# Tuning a nanobody against a Tubby C-terminal domain, one round at a time

The target is a Tubby C-terminal domain-containing protein from Acereae, and the chain shown may be one domain of it. The binder is a nanobody, numbered here straight along its chain rather than by an antibody scheme.

Target sequence: MENPVWDDGIPMISVVGDNFCVPYGLEMVVKKKIHGFKKVHYDVYDTSGNLLLQVDGNVWKLQKKRVMRDPSGLPLLTMRCKSFKWKKEWTVSPGESPEENVLFKVEESNPLRLKTRLDVFLEDKKSDKKNHSDFHVNGRFNSLSFKVYRGKSAIAQVNHHYSWGSFCKGKENFRVKVHPEVDYSFIMALLVILDEVDN

Starting binder sequence: QVQLVESGGGLVQPGGSLRLSCVDSRSLSDAARMNWYRQAPGKERELVAALIVGFPTYYADSVKGRFTISRDNAKNTVYLQMRDLKPEDTAVYYCNLAYRGSYRDGPWGQGTQVTVSS

In silico complex, binder last:
Amino acid sequence: MENPVWDDGIPMISVVGDNFCVPYGLEMVVKKKIHGFKKVHYDVYDTSGNLLLQVDGNVWKLQKKRVMRDPSGLPLLTMRCKSFKWKKEWTVSPGESPEENVLFKVEESNPLRLKTRLDVFLEDKKSDKKNHSDFHVNGRFNSLSFKVYRGKSAIAQVNHHYSWGSFCKGKENFRVKVHPEVDYSFIMALLVILDEVDN
Amino acid sequence: QVQLVESGGGLVQPGGSLRLSCVDSRSLSDAARMNWYRQAPGKERELVAALIVGFPTYYADSVKGRFTISRDNAKNTVYLQMRDLKPEDTAVYYCNLAYRGSYRDGPWGQGTQVTVSS
């Protein structure tokens, strides 16, 4: 269709690092592959074909884990799923290290919120935000209907024009537009988690 | 503790030139993004130029064609070459560097004052 109308008032959103924020915005080309039994892989490119990120992990292990790396293979994030009573919670930490120094948590949303699928909570050591997420994700991965929000402002969304091409149909190859100065590694982590929650 | 030192500011007349420098104790070979910001009195800090490894160099529309960001890895120095300066360029200029493996904004220095007046 057309490019999203971005809200000019959105500040820099640097969750993982400033070096993942691009002042003119970014469109990620996401290619998902499943290799062998229960192994998943994502390659993420810019529209010029430069590799931006890679994500690896197992789909059905009891202790699900995904590791995001930069093009040189340096681990950037580890995403871990924990069963938390009646719902799943994902914790995201820097590097490939232990569960300490959590950057953010992601929870499946309250069923009373019909459109919202994920709530995202930044781990500030002095945060007292108990009832409201810092970000949320609406829509579904499998139908490519997802949008990422900060409050009412969309900060990333699928680009439907390219997702319906002959080789880019469905959830295995699609494009995501990211708002200027929004951390694209953070956005990709949310998409990996959304994919897990939807499947 | 601040490890960034900006320098090269001063008073110039309109149409003049200045070259700002930013020195950091860390090696620039590890830097992934190098920024110059400016802040005029009563205004918010704005991004003026950014060198981003793997991405096109960014310039704010107000300075495009007049300002050039560059780096010298041997001297661990980032530069902002400013030409055809205008009164609207009057501000404190700040350097800010993001390094590979960093998960937070880098520290801010004290900045360097640029004043353009006739």

Every structure and every outcome below is computed, not measured, so whether any of these designs really binds is unknown.

## CDR1 and the tip of CDR3

So here's the deal with the Asp30 to Ser variant: it is predicted to bind the target worse. Residue 30 sits in the binder's CDR1 and has no lasting contact with the target, either as Asp or as Ser. The model even adds a salt bridge elsewhere, from the binder's Arg100 to the target's Asp70. The contacts therefore don't explain the drop. The working design keeps Asp30.

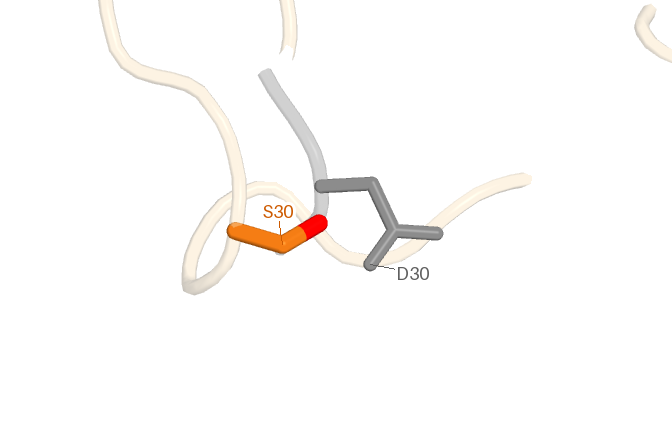
Close-up of Asp30 to Ser, old side chain in gray and new one in orange, with no target residue (blue in these close-ups) near enough to be drawn. Here and below, any dashes link polar atoms that lie close in one sampled model; the text counts only contacts that most of the models share.

As a result of Tyr103 to Asn, predicted affinity decreases sharply. In the working design this CDR3 tyrosine packs against the target's Val16 and Pro94, and its side chain hydrogen-bonds to the backbone of Leu76 and Gly95. With Asn, the model finds no placement it trusts. A likely reason is size: Asn is polar but much smaller, and it has no aromatic ring to cover Val16 and Pro94. Tyr103 stays.

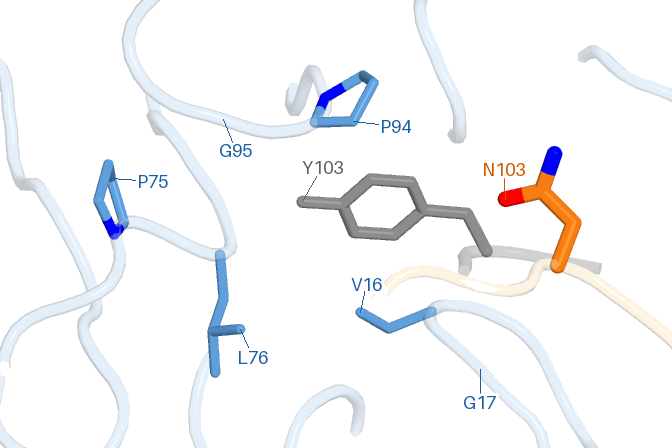
Close-up of Tyr103 to Asn beside the target's Val16, Gly17, Pro75, Leu76, Pro94 and Gly95.

The variant with Arg33 to Leu and Asp105 to Arg is built from the working design. Toward the target, it is predicted to be much the weaker binder. Arg33, in CDR1, packs on the target's Asn19 and Pro23, hydrogen-bonds through its side chain to the backbone of Cys21, and forms a salt bridge with Glu181. Asp105, in CDR3, lies near the target's Asp18, a meeting of like charges. Once both change, the predicted binding mode becomes uncertain. Leu carries no charge to answer Glu181, which may matter, but this round can't separate the two mutations. Neither is kept.

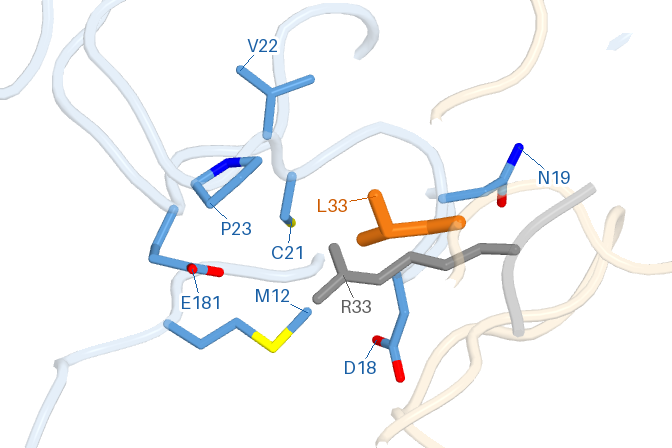
Close-up of Arg33 to Leu beside the target's Met12, Asp18, Asn19, Cys21, Val22, Pro23 and Glu181.

The variant of the binder with Asp105 to His and Gly106 to Leu is predicted to lose a great deal of affinity. Asp105 is the residue facing the target's Asp18, while its neighbor Gly106 has no steady contact. Swapping Asp for His removes a negative charge near Asp18, so charge alone doesn't account for the loss. The bulk of Leu where there was no side chain is a possible cause, though the pair is untested separately here. The working design is unchanged.

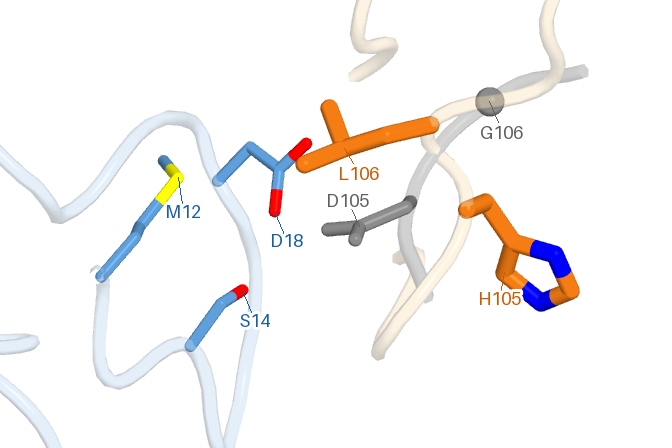
Close-up of Asp105 to His and Gly106 to Leu, laid onto the earlier design's pose, with the target's Met12, Ser14 and Asp18.

## From CDR2 across to CDR3

All told, the Phe55 to Val variant is predicted to bind the target far more weakly. Phe55, in CDR2, packs on the target's Val22, Leu26, Leu52 and Tyr184, a largely greasy patch. Val is greasy too, but it is smaller and probably covers less of that surface. The model can't settle on a pose for it. Phe55 remains.

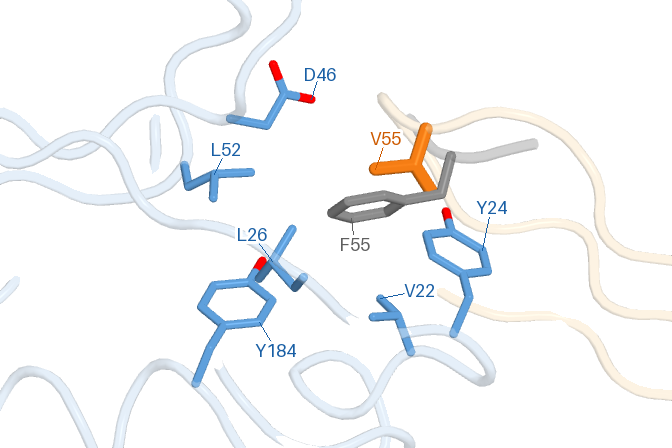
Close-up of Phe55 to Val beside the target's Val22, Tyr24, Leu26, Asp46, Leu52 and Tyr184.

So here's the deal with the Ser102 to Glu variant: it is predicted to bind the target about the same. Ser102, in CDR3, only grazes the target's Val16, Gly17 and Asn19, and Glu102 makes just a glancing contact with Val16. Nearby, the binder's Arg100 gains a salt bridge to the target's Asp70 and a hydrogen bond to Ser72. Such light contact at position 102 may be why the swap matters so little. The working design keeps Ser102.

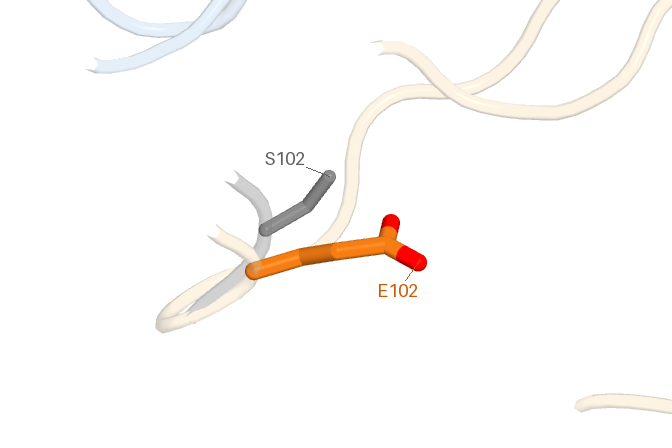
Close-up of Ser102 to Glu, with no target residue near enough to be drawn.

As a result of Ala32 to Leu and Arg104 to Gly, predicted affinity increases. In CDR1, residue 32 packs on the target's Asn19 both before and after. In CDR3, Arg104 merely brushes Val16, whereas Gly104 makes a hydrogen bond from its backbone to Asp18. Elsewhere, Ile52 reaches Val22, and Arg100 pairs with Asp70 and packs on Leu74. Tyr103, however, loses its contact with Pro94 and its hydrogen bonds to Leu76 and Gly95. Gly's small size may help the loop approach Asp18, but the gain belongs to the pair. Both mutations enter the working design.

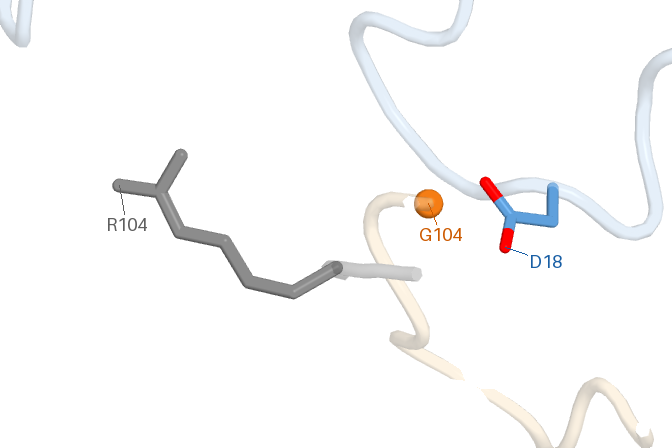
Close-up of Arg104 to Gly near the target's Asp18, with the old binder laid onto the new pose.

The variant with Tyr58 to Gln and Ala98 to Glu is built from the working design. Toward the target, it is predicted to be far the weaker binder. Tyr58, in CDR2, packs on the target's Pro23 and Tyr24; Ala98, in CDR3, lightly touches Asp18 and Asn19. The replacements leave no dependable pose. Glu98 would bring a negative charge close to Asp18, a plausible problem, but losing Tyr58's ring could matter as well. The working design keeps Tyr58 and Ala98.

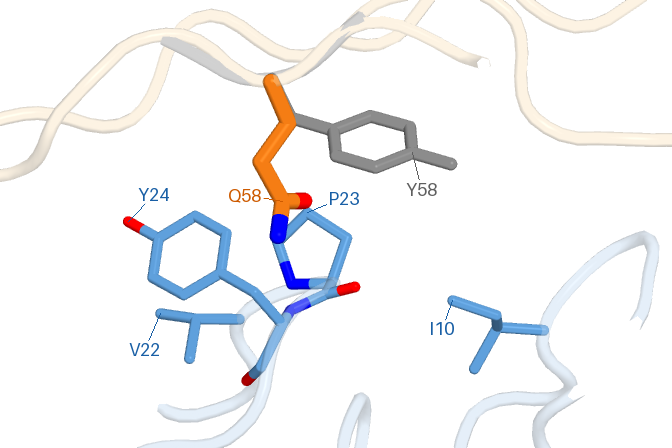
Close-up of Tyr58 to Gln, laid onto the earlier design's pose, with the target's Ile10, Val22, Pro23 and Tyr24.

## Phe55 and its surroundings

The Phe55 to Tyr variant of the binder is predicted to lose affinity heavily. In the current working design, Phe55 packs on the target's Val22, Leu52 and Tyr184. Tyr keeps the aromatic ring but adds a polar hydroxyl, which may sit badly against greasy neighbors such as Val22 and Leu52. The model offers no convincing arrangement, and Phe55 is retained.

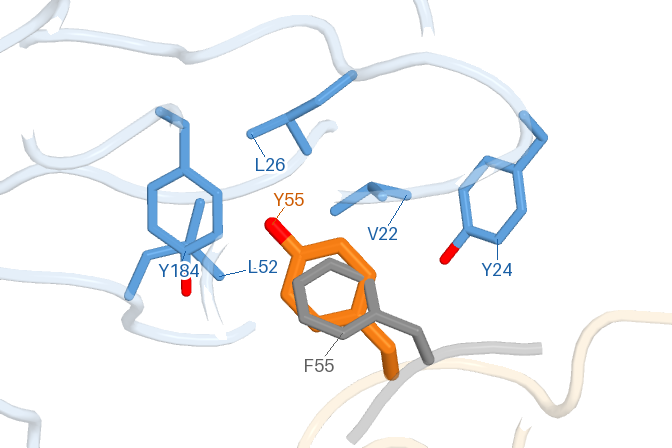
Close-up of Phe55 to Tyr beside the target's Val22, Tyr24, Leu26, Leu52 and Tyr184.

All told, the variant with Arg33 to Gly and Gly104 to Pro is predicted to bind the target far more weakly. Arg33 holds the target's Cys21 backbone and Glu181 through its side chain, and Gly104 reaches Asp18 through its backbone. Gly33 has no side chain with which to make either Arg33 contact, a likely part of the trouble. Still, Pro104 changes the loop at the same time, so the blame can't be assigned. The working design stands.

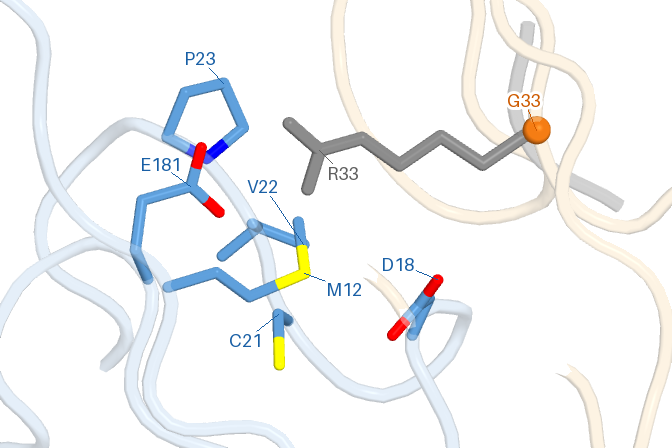
Close-up of Arg33 to Gly, laid onto the earlier design's pose, with the target's Met12, Asp18, Cys21, Val22, Pro23 and Glu181.

So here's the deal with the variant carrying Phe55 to Leu and Ser102 to Lys: it is predicted to bind the target much worse. Phe55 covers Val22, Leu52 and Tyr184 on the target. Ser102 now packs on Asp18 and shares a backbone-to-backbone hydrogen bond with it. Leu is still greasy, and Lys brings a positive charge toward a negative one, so simple chemistry doesn't explain so large a loss. Neither mutation is carried forward.

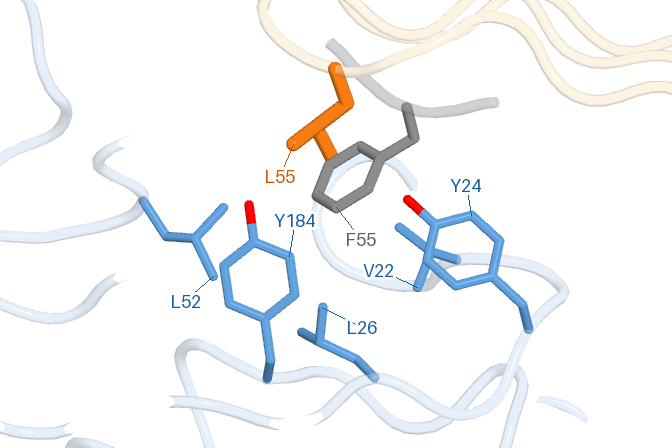
Close-up of Phe55 to Leu beside the target's Val22, Tyr24, Leu26, Leu52 and Tyr184.

As a result of Tyr99 to Glu and Gly101 to Arg, predicted affinity decreases sharply. Both residues are in CDR3 and touch the target only lightly: Tyr99 at Asn19, Gly101 at Val16 and Asn19. Arg needs far more room than Gly, which may disturb the loop, but contacts this slight can't settle the matter or divide the blame. The working design keeps Tyr99 and Gly101.

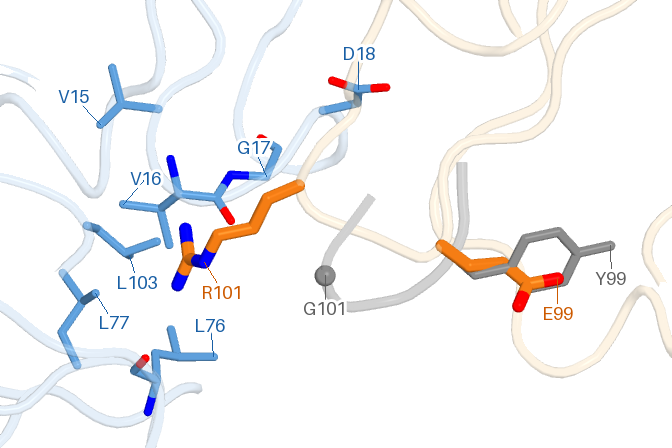
Close-up of Gly101 to Arg and Tyr99 to Glu, laid onto the earlier design's pose, with the target's Val15, Val16, Gly17, Asp18, Leu76, Leu77 and Leu103.

## Position 102, Arg33 and Pro56

The Ser102 to Glu variant is built from the working design. Toward the target, it is predicted to be the stronger binder. The same mutation made little difference in the starting design, so its effect seems to depend on its surroundings. Ser102 gives up its packing and backbone hydrogen bond at Asp18, and Glu102 only skims Val16, Gly17 and Asn19. Meanwhile Ala98 packs on Asn19, Arg100 hydrogen-bonds to Ser72, and Tyr103 regains its bond to the Leu76 backbone. The benefit may therefore come through these neighbors rather than from Glu102 itself. Glu102 joins the working design.

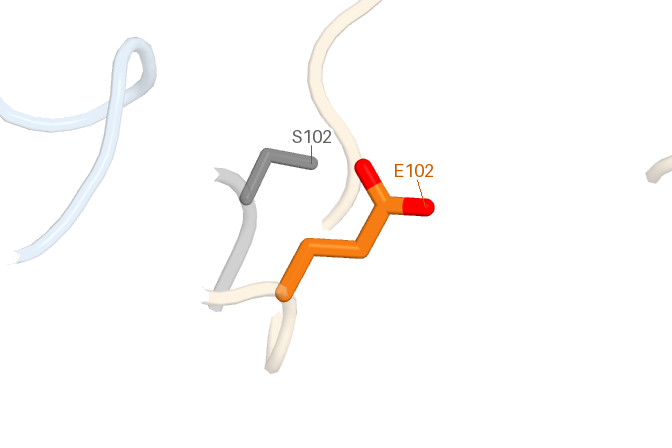
Close-up of Ser102 to Glu, with the old binder laid onto the new pose and no target residue near enough to be drawn.

The variant of the binder with Arg33 to Val and Tyr103 to Phe is predicted to lose affinity by a wide margin. Arg33 makes the salt bridge to the target's Glu181 and the bond to the Cys21 backbone. Tyr103 packs on Val16, Leu76 and Pro94 and bonds to the backbone of Leu76 and Gly95. Val lacks Arg's charge and Phe lacks Tyr's hydroxyl, so polar contacts could fail at both sites, but the round doesn't show which loss counts more. Both original residues stay.

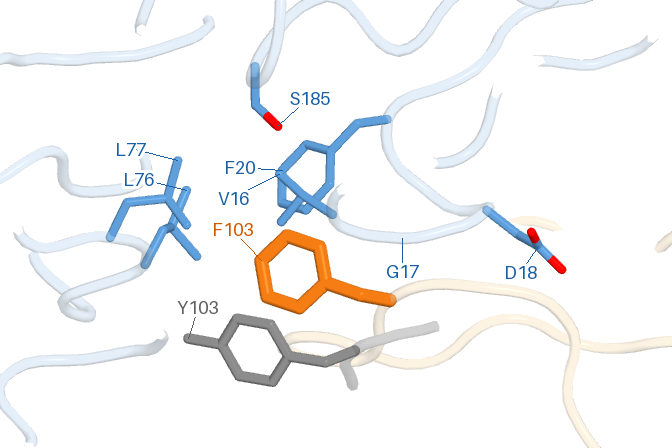
Close-up of Tyr103 to Phe, laid onto the earlier design's pose, with the target's Val16, Gly17, Asp18, Phe20, Leu76, Leu77 and Ser185.

All told, the Pro56 to Val variant is predicted to bind the target far more weakly. Pro56, in CDR2, packs on the target's Tyr24. Val is also nonpolar, so polarity is not the issue. The loss of proline's rigid ring is a possible reason, though the contacts alone don't prove it. No reliable pose emerges, and Pro56 remains.

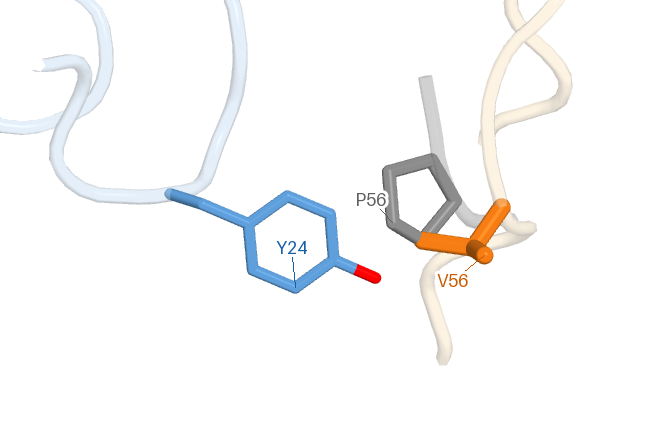
Close-up of Pro56 to Val, laid onto the earlier design's pose, with the target's Tyr24.

So here's the deal with the variant carrying Arg33 to His and Arg100 to Leu: it is predicted to bind the target much worse. Arg33 serves Cys21 and Glu181 as before. Arg100, in CDR3, forms a salt bridge with the target's Asp70, hydrogen-bonds to Ser72 and packs on Leu74. Leu100 could keep only the greasy part of that role, and His is shorter than Arg and often uncharged. Weaker charge pairing is a reasonable inference, but the two sites can't be told apart. The working design keeps both arginines.

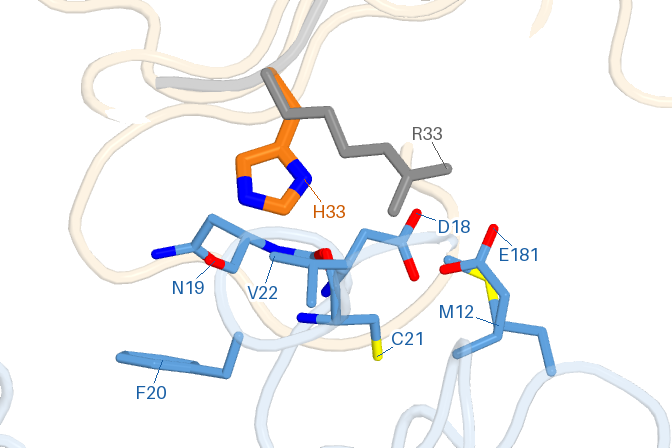
Close-up of Arg33 to His, laid onto the earlier design's pose, with the target's Met12, Asp18, Asn19, Phe20, Cys21, Val22 and Glu181.

## CDR2 and CDR3 together

As a result of Phe55 to Met and Asp105 to His, predicted affinity increases. Phe55 packs on the target's Val22, Leu26 and Leu52, while Met55 keeps only Val22. At position 105, an Asp facing the target's Asp18 gives way to a His that packs on Asp18 and hydrogen-bonds to it. Arg33 also packs on Pro23, and Gly104 gains a backbone-to-backbone hydrogen bond with Asp18. Relief of the like-charge clash is the likeliest help, though Met55 arrives in the same round and may contribute. Both mutations enter the working design.

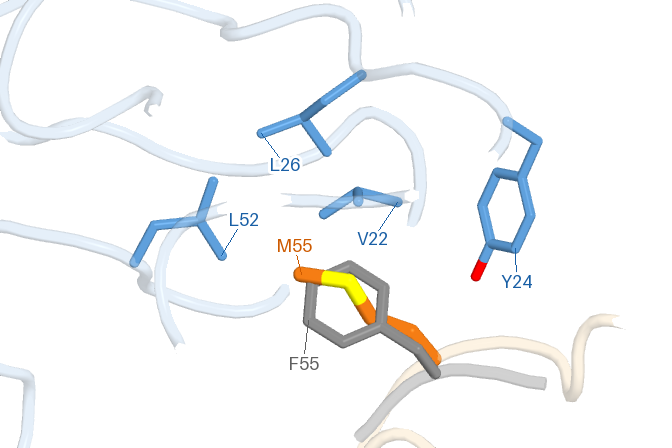
Close-up of Phe55 to Met beside the target's Val22, Tyr24, Leu26 and Leu52.

The variant with Tyr103 to Asn and Gly106 to Asn is built from the working design. Toward the target, it is predicted to be by far the weaker binder. Tyr103 again packs on Val16 and Pro94 and bonds to the backbone of Leu76 and Gly95; Gly106 just brushes Asp18. Asn103 alone was already very costly in the starting design, so the smaller side chain there is probably enough to explain the loss, whatever Asn106 adds. Neither mutation is kept.

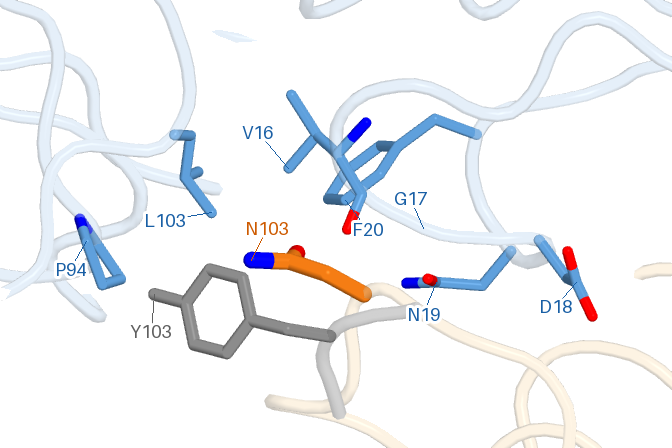
Close-up of Tyr103 to Asn, laid onto the earlier design's pose, with the target's Val16, Gly17, Asp18, Asn19, Phe20, Pro94 and Leu103.

## The finished binder

The best design overall is the working design with Leu32, Met55, Glu102, Gly104 and His105. It is predicted to bind far better than the start.

Final binder sequence: QVQLVESGGGLVQPGGSLRLSCVDSRSLSDALRMNWYRQAPGKERELVAALIVGMPTYYADSVKGRFTISRDNAKNTVYLQMRDLKPEDTAVYYCNLAYRGEYGHGPWGQGTQVTVSS

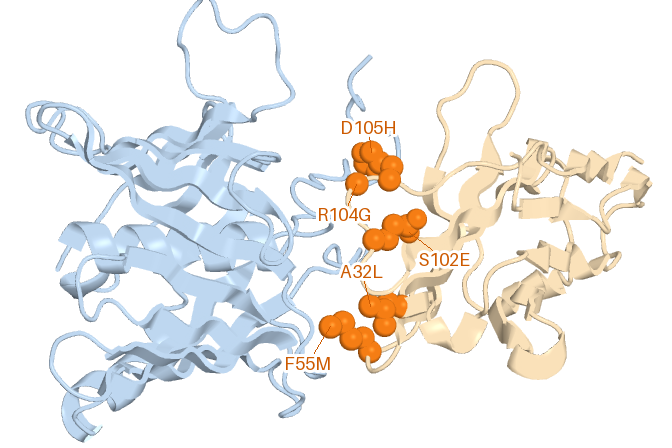
The whole final complex, target in pale blue and binder in pale orange, with the side chains that differ from the start shown as orange spheres.

## What this target wants from a binder

The predictions favor an arginine at position 33, placed to meet the target's Glu181 and the Cys21 backbone. Leu, Gly, Val and His all fail there, though each was tried alongside a second mutation. They also favor a tyrosine at 103, with a ring for Val16 and Pro94 and a hydroxyl for the backbone of Leu76 and Gly95. Asn fails there on its own; the case against Phe is less certain because Arg33 changed with it.

In CDR2, position 55 calls for a sizable, nonpolar side chain against Val22. Val and Tyr each fail alone, Leu fails in company, and Met succeeds in company, so being greasy is not sufficient. Pro56 is best left to pack on Tyr24, and Tyr58 probably is too.

Around the target's Asp18, avoid adding negative charge at close range. His105 looks better than Asp105, and Glu98 is a risk, although both were tested in pairs. Glu102 is tolerated and then helpful, so the warning is not a blanket rule for the whole loop. Small residues seem to suit 98, 101, 104 and 106, again with the doubt that paired mutations leave. Leu32 is a reasonable choice over Asn19, and Arg100 is worth keeping near Asp70, Ser72 and Leu74. Finally, Asp30 is a reminder that a residue with no visible contact can still matter to the prediction.